Student: The target is an Rrf2 family transcriptional regulator from the Vibrio harveyi group, possibly just one domain of it: MKLTTKAAATVNILVTLIQIQEETGREWIAAKSIVERIGVSGQHIEQIFRLLREKNIVESRRNAGYRVDMNASLLSVFEAIDFKSKSAIHQQENKPWEVVSEMIRSQFSYMTIGELAIASHISACMDKVK

The starting design is a minibinder of 82 residues: HRTERQIASLMISLFELIFQRVAAAVGMPEKDYERMRKKFRKAYERFKESDDKDLDKFLDELDKILEELMELAAEIIEKRSS

Structure prediction before any mutation:
């Protein structure tokens, strides 16, 4: 599985939204706040959020902003922006390589956007100490 | 380039977490695991030192390192199966 720049950028936008929620205590975050934090255009954020709303990964509320389903898997996020990457075809037997490949795919299926946000925060704190 | 650095940092966190879980699952020797972690960190340092902050190139480097980890993990599984 190859992680595209679009997928990485999308995850970054979602993690940023979660970070702002934690810092402010607000449940709903305006796209403007994300723009101010990371400099991605509001138009790009709105385009991405439209795709994620269609899959119920992101919700919007008039005059309040957006929130993300913290339990959405990373795989579901990637599939929402790249609708052809979902096929999990196991073409080969249980060779050691195929076992490891399934382990990797399983990590994307089980890991949630909320978990990644926590892991990213811990990593950033450790870098500052060291 | 602020956004590119943030994305790269996030991807390092993601790949390290995946690596940790896979290495633990197959019982990878600590020496091999630390060598793979060092490769990730070196790729991140090269990205930070680059002038163009080419995210596509960085992600390609991470994918190649992931493939190397997968080869190590597969080798461990094969040896313990025979």

What is the site like?

Tutor: It is largely helical and hydrophobic. The binder's first helix lies against target residues including Ala8, Val11, Phe108 and Met111, while its third reaches the target's Thr5 and the stretch from Pro96 to Ile104. All structures and outcomes here come from a prediction model, so real binding may differ.

Student: What happens with the binder mutations Ser13 to His and Leu55 to Phe?

Tutor: The pair is computed to be strongly unfavorable. Ser13 gives up its hydrogen bond to the target's Ser123, and Leu55 its packing on the target's Thr5. Neither ring finds a steady partner, so both may fit poorly. The starting sequence remains our working design, the basis for each new comparison.

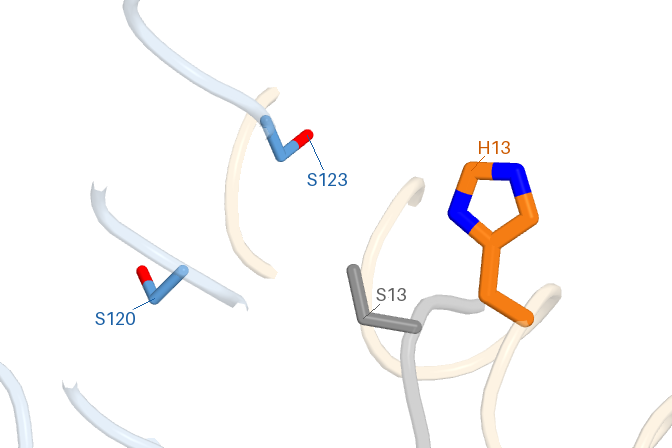
Ser13 to His near the target's Ser120 and Ser123, with the old side chain gray, the new one orange and target residues blue. The close-ups each come from a single predicted structure, whose polar contacts are dashed; some don't hold up in repeat predictions, and the text doesn't count them.

Student: And Leu14 to Asp with Leu55 to Lys?

Tutor: That is a far poorer predicted binder, with no reliable placement on the target. Leu14 normally nestles among the target's Leu74, Phe108, Met111 and Leu116, where burying a charge is probably costly, though Lys55 may share the blame.

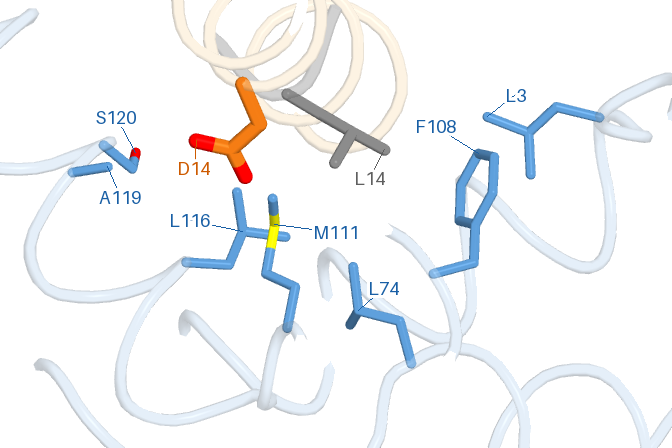
Leu14 to Asp, overlaid on the earlier pose, near the target's Leu74, Phe108, Met111 and Leu116.

Student: How about Ile7 to Val and Leu55 to Glu?

Tutor: This design is inferior by the score. Ile7 covers the target's Ala8, Ala9 and Asn12, but the shorter valine reaches only Asn12. Glu55 only grazes the target's Thr5. Thinner hydrophobic packing at either position could explain it.

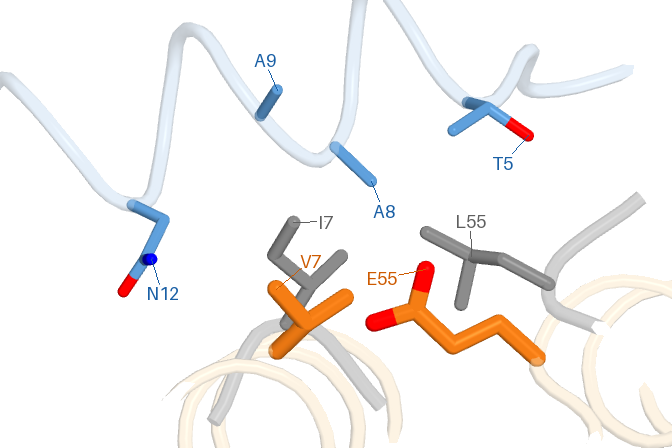
Ile7 to Val and Leu55 to Glu beside the target's Thr5, Ala8, Ala9 and Asn12.

Student: What of Glu71 to Asp and Ile77 to Met?

Tutor: Predicted binding is about the same. Asp71 hydrogen-bonds to the target's Trp97 instead of packing against it, and Met77 keeps the target's Val99 while trading Pro96 for Met103. These look like even exchanges, and neither is kept.

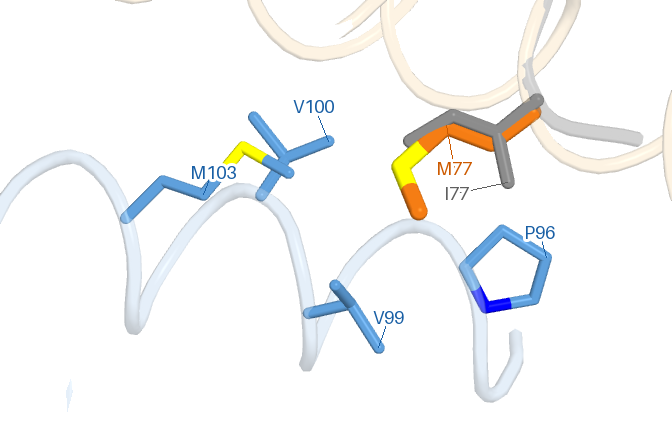
Ile77 to Met near the target's Pro96, Val99 and Met103.

Student: Suppose we take Arg21 to Ala and Leu59 to Lys?

Tutor: They are expected to hurt badly, leaving the binding arrangement uncertain. Alanine cannot reproduce Arg21's hydrogen bond and packing with the target's Gln107, and lysine puts a charge where Leu59 rests on the target's Thr5. Either could be responsible.

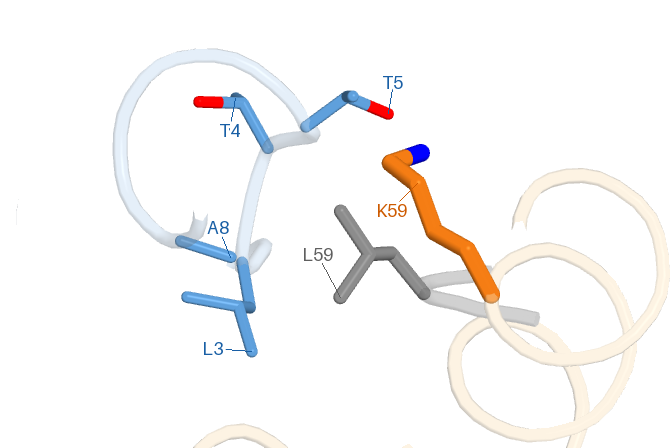
Leu59 to Lys beside the target's Leu3, Thr4, Thr5 and Ala8.

Student: And Thr3 to Phe with Arg21 to Thr?

Tutor: The result is greatly inferior by the score. Thr3's hydrogen bond to the backbone of the target's Ile38 disappears, and phenylalanine makes no lasting contact. Thr21 still hydrogen-bonds to the target's Gln107 but lacks arginine's packing. Farther off, the binder's Asp60 loses its salt bridge to the target's Lys2.

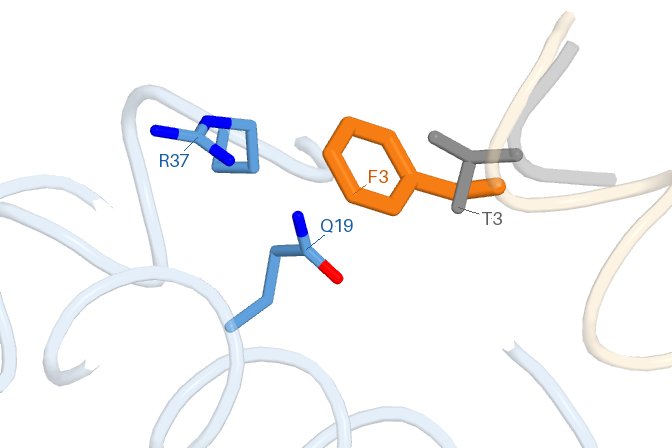
Thr3 to Phe near the target's Gln19 and Arg37, with the old binder overlaid on the new pose.

Student: What about Arg41 to Gln and Asp56 to Glu?

Tutor: The score hardly moves, so we keep neither. Arg41, in the second helix, only skims the target's Ser123 and Asp127, and glutamine has no steady contact. Glu56 drops aspartate's hydrogen bond to the target's Thr5, suggesting that bond is dispensable.

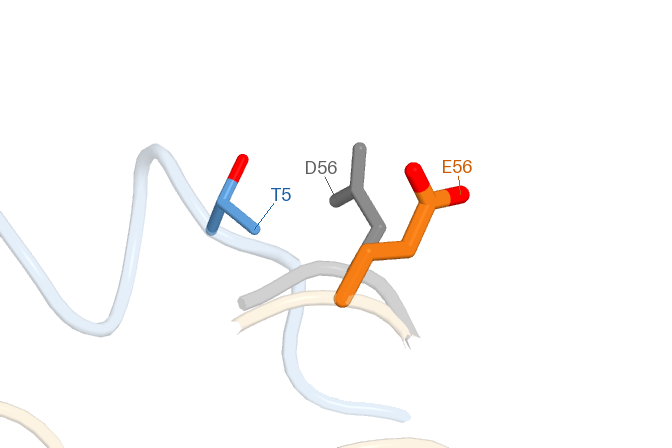
Asp56 to Glu beside the target's Thr5.

Student: How do Ala25 to Asn and Leu59 to Ala fare?

Tutor: Together they are computed to be very unfavorable. Asn25 touches the target's Met103 as alanine does, but Ala59 scarcely reaches the target's Thr5. Losing leucine's bulk is a plausible cause, though a polar group beside methionine may also cost something.

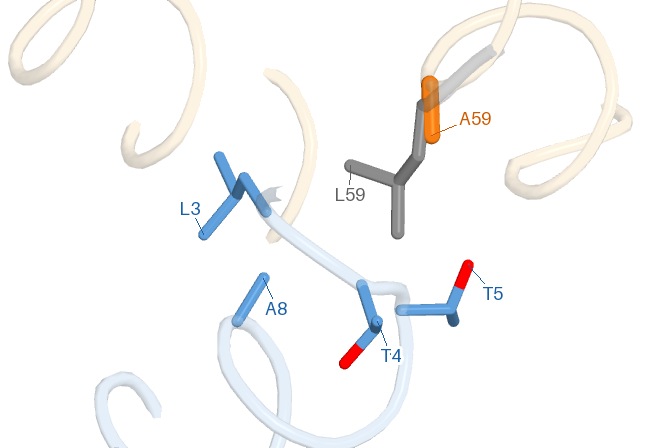
Leu59 to Ala beside the target's Leu3, Thr4, Thr5 and Ala8.

Student: And Asp56 to His with Met70 to Phe?

Tutor: That makes a much poorer predicted binder. Phe70 retains methionine's contacts with the target's Trp97, Val100, Ser101 and Ile104, and adds Ile89. However, His56 loses the hydrogen bond to the target's Thr5, and the binder's Ile18 and Val22 lose packing on the target's Gln107 and Met103. Perhaps the rigid ring displaces the first helix, but the contacts don't settle it.

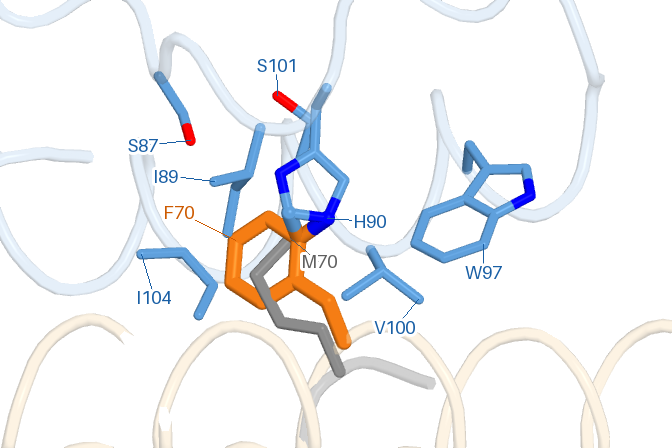
Met70 to Phe near the target's Ile89, Trp97, Val100, Ser101 and Ile104.

Student: What do Leu17 to Ile and Val22 to Ile do?

Tutor: They are expected to help, and both enter the working design. Ile17 stays against the target's Met111, while Ile22 extends valine's contact with the target's Met103 to Ile104. The extra carbon may fill that hydrophobic surface better, although the binder's Leu14 and Ala25 each shed a contact and neither mutation is seen alone.

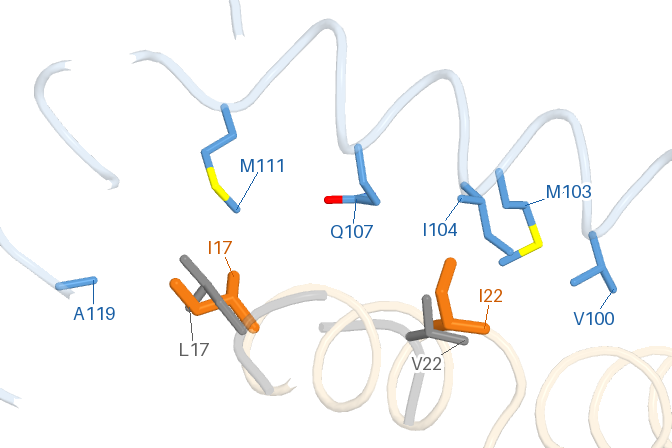
Val22 to Ile and Leu17 to Ile near the target's Met103, Ile104 and Met111.

Student: And Ser13 to Leu with Ala74 to Ser?

Tutor: This design is superior by the score, so both carry forward. Ser13 by now only brushes the target's Ala119, Ser120 and Ser123, whereas leucine packs against them. Given the earlier histidine, shape and hydrophobicity may matter more than size alone. Ser74 could contribute too, keeping the target's Pro96 and adding a hydrogen bond to the backbone of Trp97.

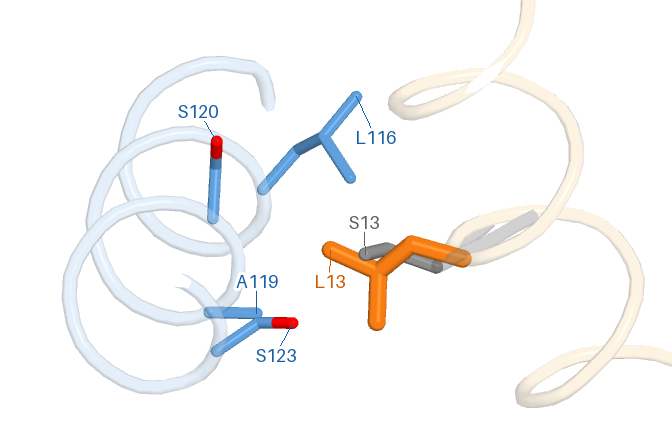
Ser13 to Leu beside the target's Leu116, Ala119, Ser120 and Ser123.

Student: How about Leu55 to Tyr and Glu71 to Ile?

Tutor: Those are expected to hurt a great deal. The binder shifts, Tyr55 leaves the target's Thr5 and merely grazes Ala8, and Ile71 has little hold on the target's Trp97. As with Phe55, the binder's Thr3 loses its hydrogen bond, hinting that a ring at 55 disturbs the fit.

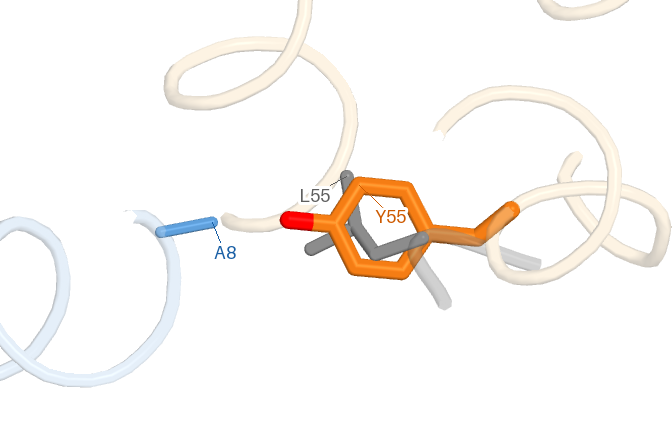
Leu55 to Tyr near the target's Ala8, with the old binder overlaid on the new pose.

Student: What about Thr3 to Leu and Met70 to Lys?

Tutor: The combination is computed to be favorable and joins the working design. The binder's new Leu3 trades a backbone hydrogen bond for packing on the target's Ile38 and Val40, natural partners for an aliphatic side chain. Lys70 keeps the target's Trp97 and Val100 and exchanges Ser101 for Ile104. Its flexible carbon chain presumably mimics methionine while the charge stays exposed. Either may supply the gain.

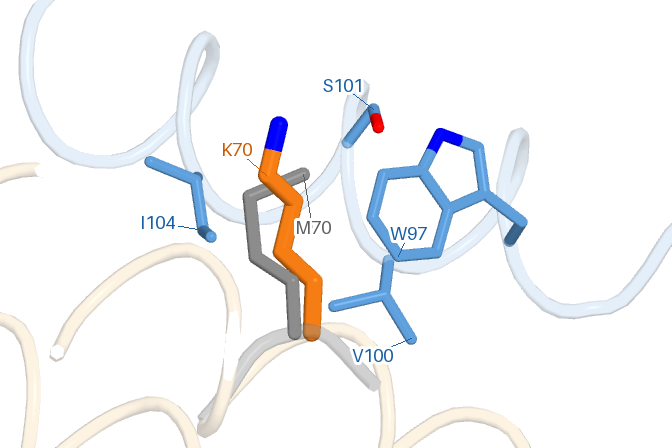
Met70 to Lys beside the target's Trp97, Val100, Ser101 and Ile104.

Student: And Glu71 to Gln with Glu78 to Arg?

Tutor: Little changes in the score, and the glutamates stay. The replacements loosen contact with the target's Trp97 and Pro96, respectively, suggesting that neither charge nor close packing matters much here.

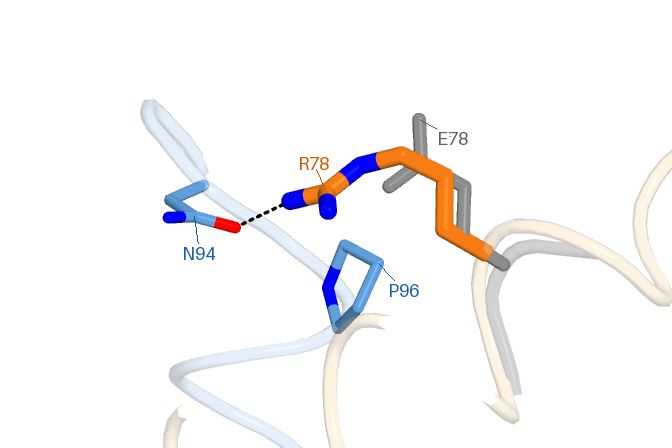
Glu78 to Arg near the target's Asn94 and Pro96.

Student: What follows from Asp56 to Asn and Glu71 to Phe?

Tutor: They are computed to be roughly neutral and are not kept. Asn56 rests on the target's Thr5 without the hydrogen bond. Phe71 hardly meets the target's Trp97, so its ring apparently gains nothing from that aromatic neighbor.

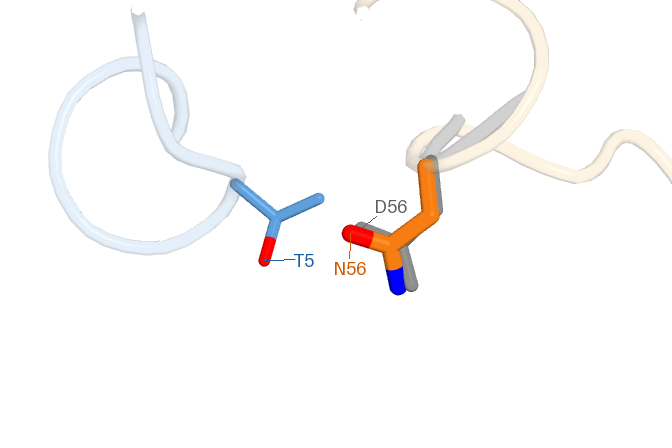
Asp56 to Asn beside the target's Thr5.

Student: And Gln6 to Val with Leu14 to Tyr?

Tutor: The design is far inferior by the score and has no dependable docked position. Gln6 only lightly touches the target's Asn12 and Ile38, so suspicion falls mainly on Tyr14. Its ring and hydroxyl may not fit where leucine meets the target's Leu74, Phe108 and Met111.

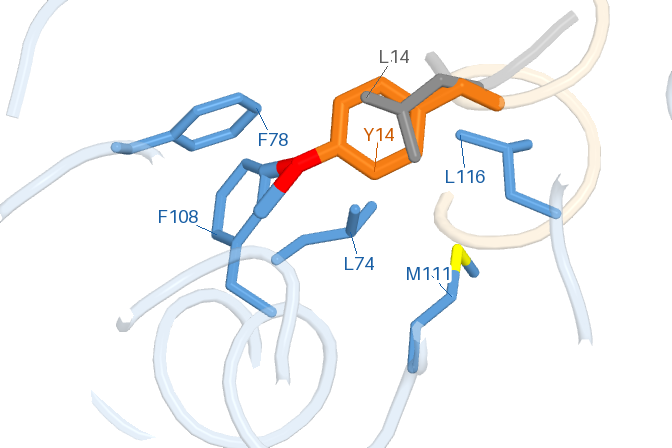
Leu14 to Tyr, with the target's Leu74, Phe78, Phe108, Met111 and Leu116.

Student: Which design is best overall?

Tutor: The one carrying Leu3, Leu13, Ile17, Ile22, Lys70 and Ser74, a far better predicted binder than the start, with a confidently modelled interface: HRLERQIASLMILLFEIIFQRIAAAVGMPEKDYERMRKKFRKAYERFKESDDKDLDKFLDELDKILEELKELASEIIEKRSS

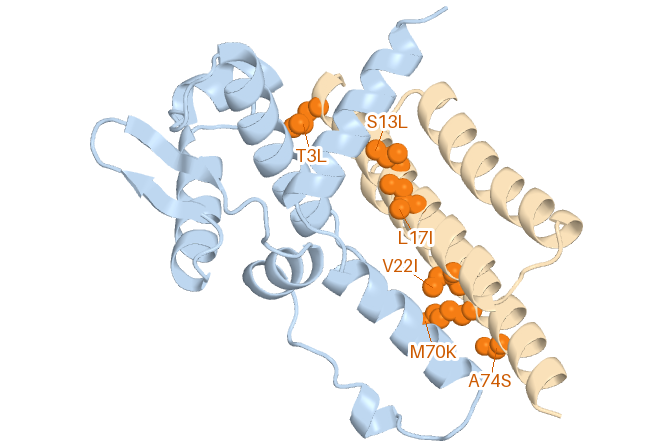
The final complex, with the target pale blue, the binder pale orange and side chains that differ from the start as orange spheres.

Student: So what does this target want from a binder?

Tutor: The predictions favor an aliphatic face along the binder's first helix. Leu14 sits in the hydrophobic pocket by the target's Phe108, with Ile7, Leu10 and Met11 covering the target's Ala8 to Val15 region. They also favor leucine at binder positions 3 and 13, isoleucine at 17 and 22, and Arg21 for both packing and hydrogen bonding with the target's Gln107.

On the third helix, they favor Leu55 and Leu59 against the target's Thr5, a long flexible side chain at 70 against its Trp97 and Val100, and a small one at 74 by its Pro96. Binder positions 41, 56, 71, 77 and 78 accept some variation.

Since mutations come in pairs, individual effects remain inferences. Still, the predictions argue against charges at binder positions 14, 55 and 59, shorter side chains at 7, 21 and 59, and aromatic rings at 3, 13, 14, 55 and 70.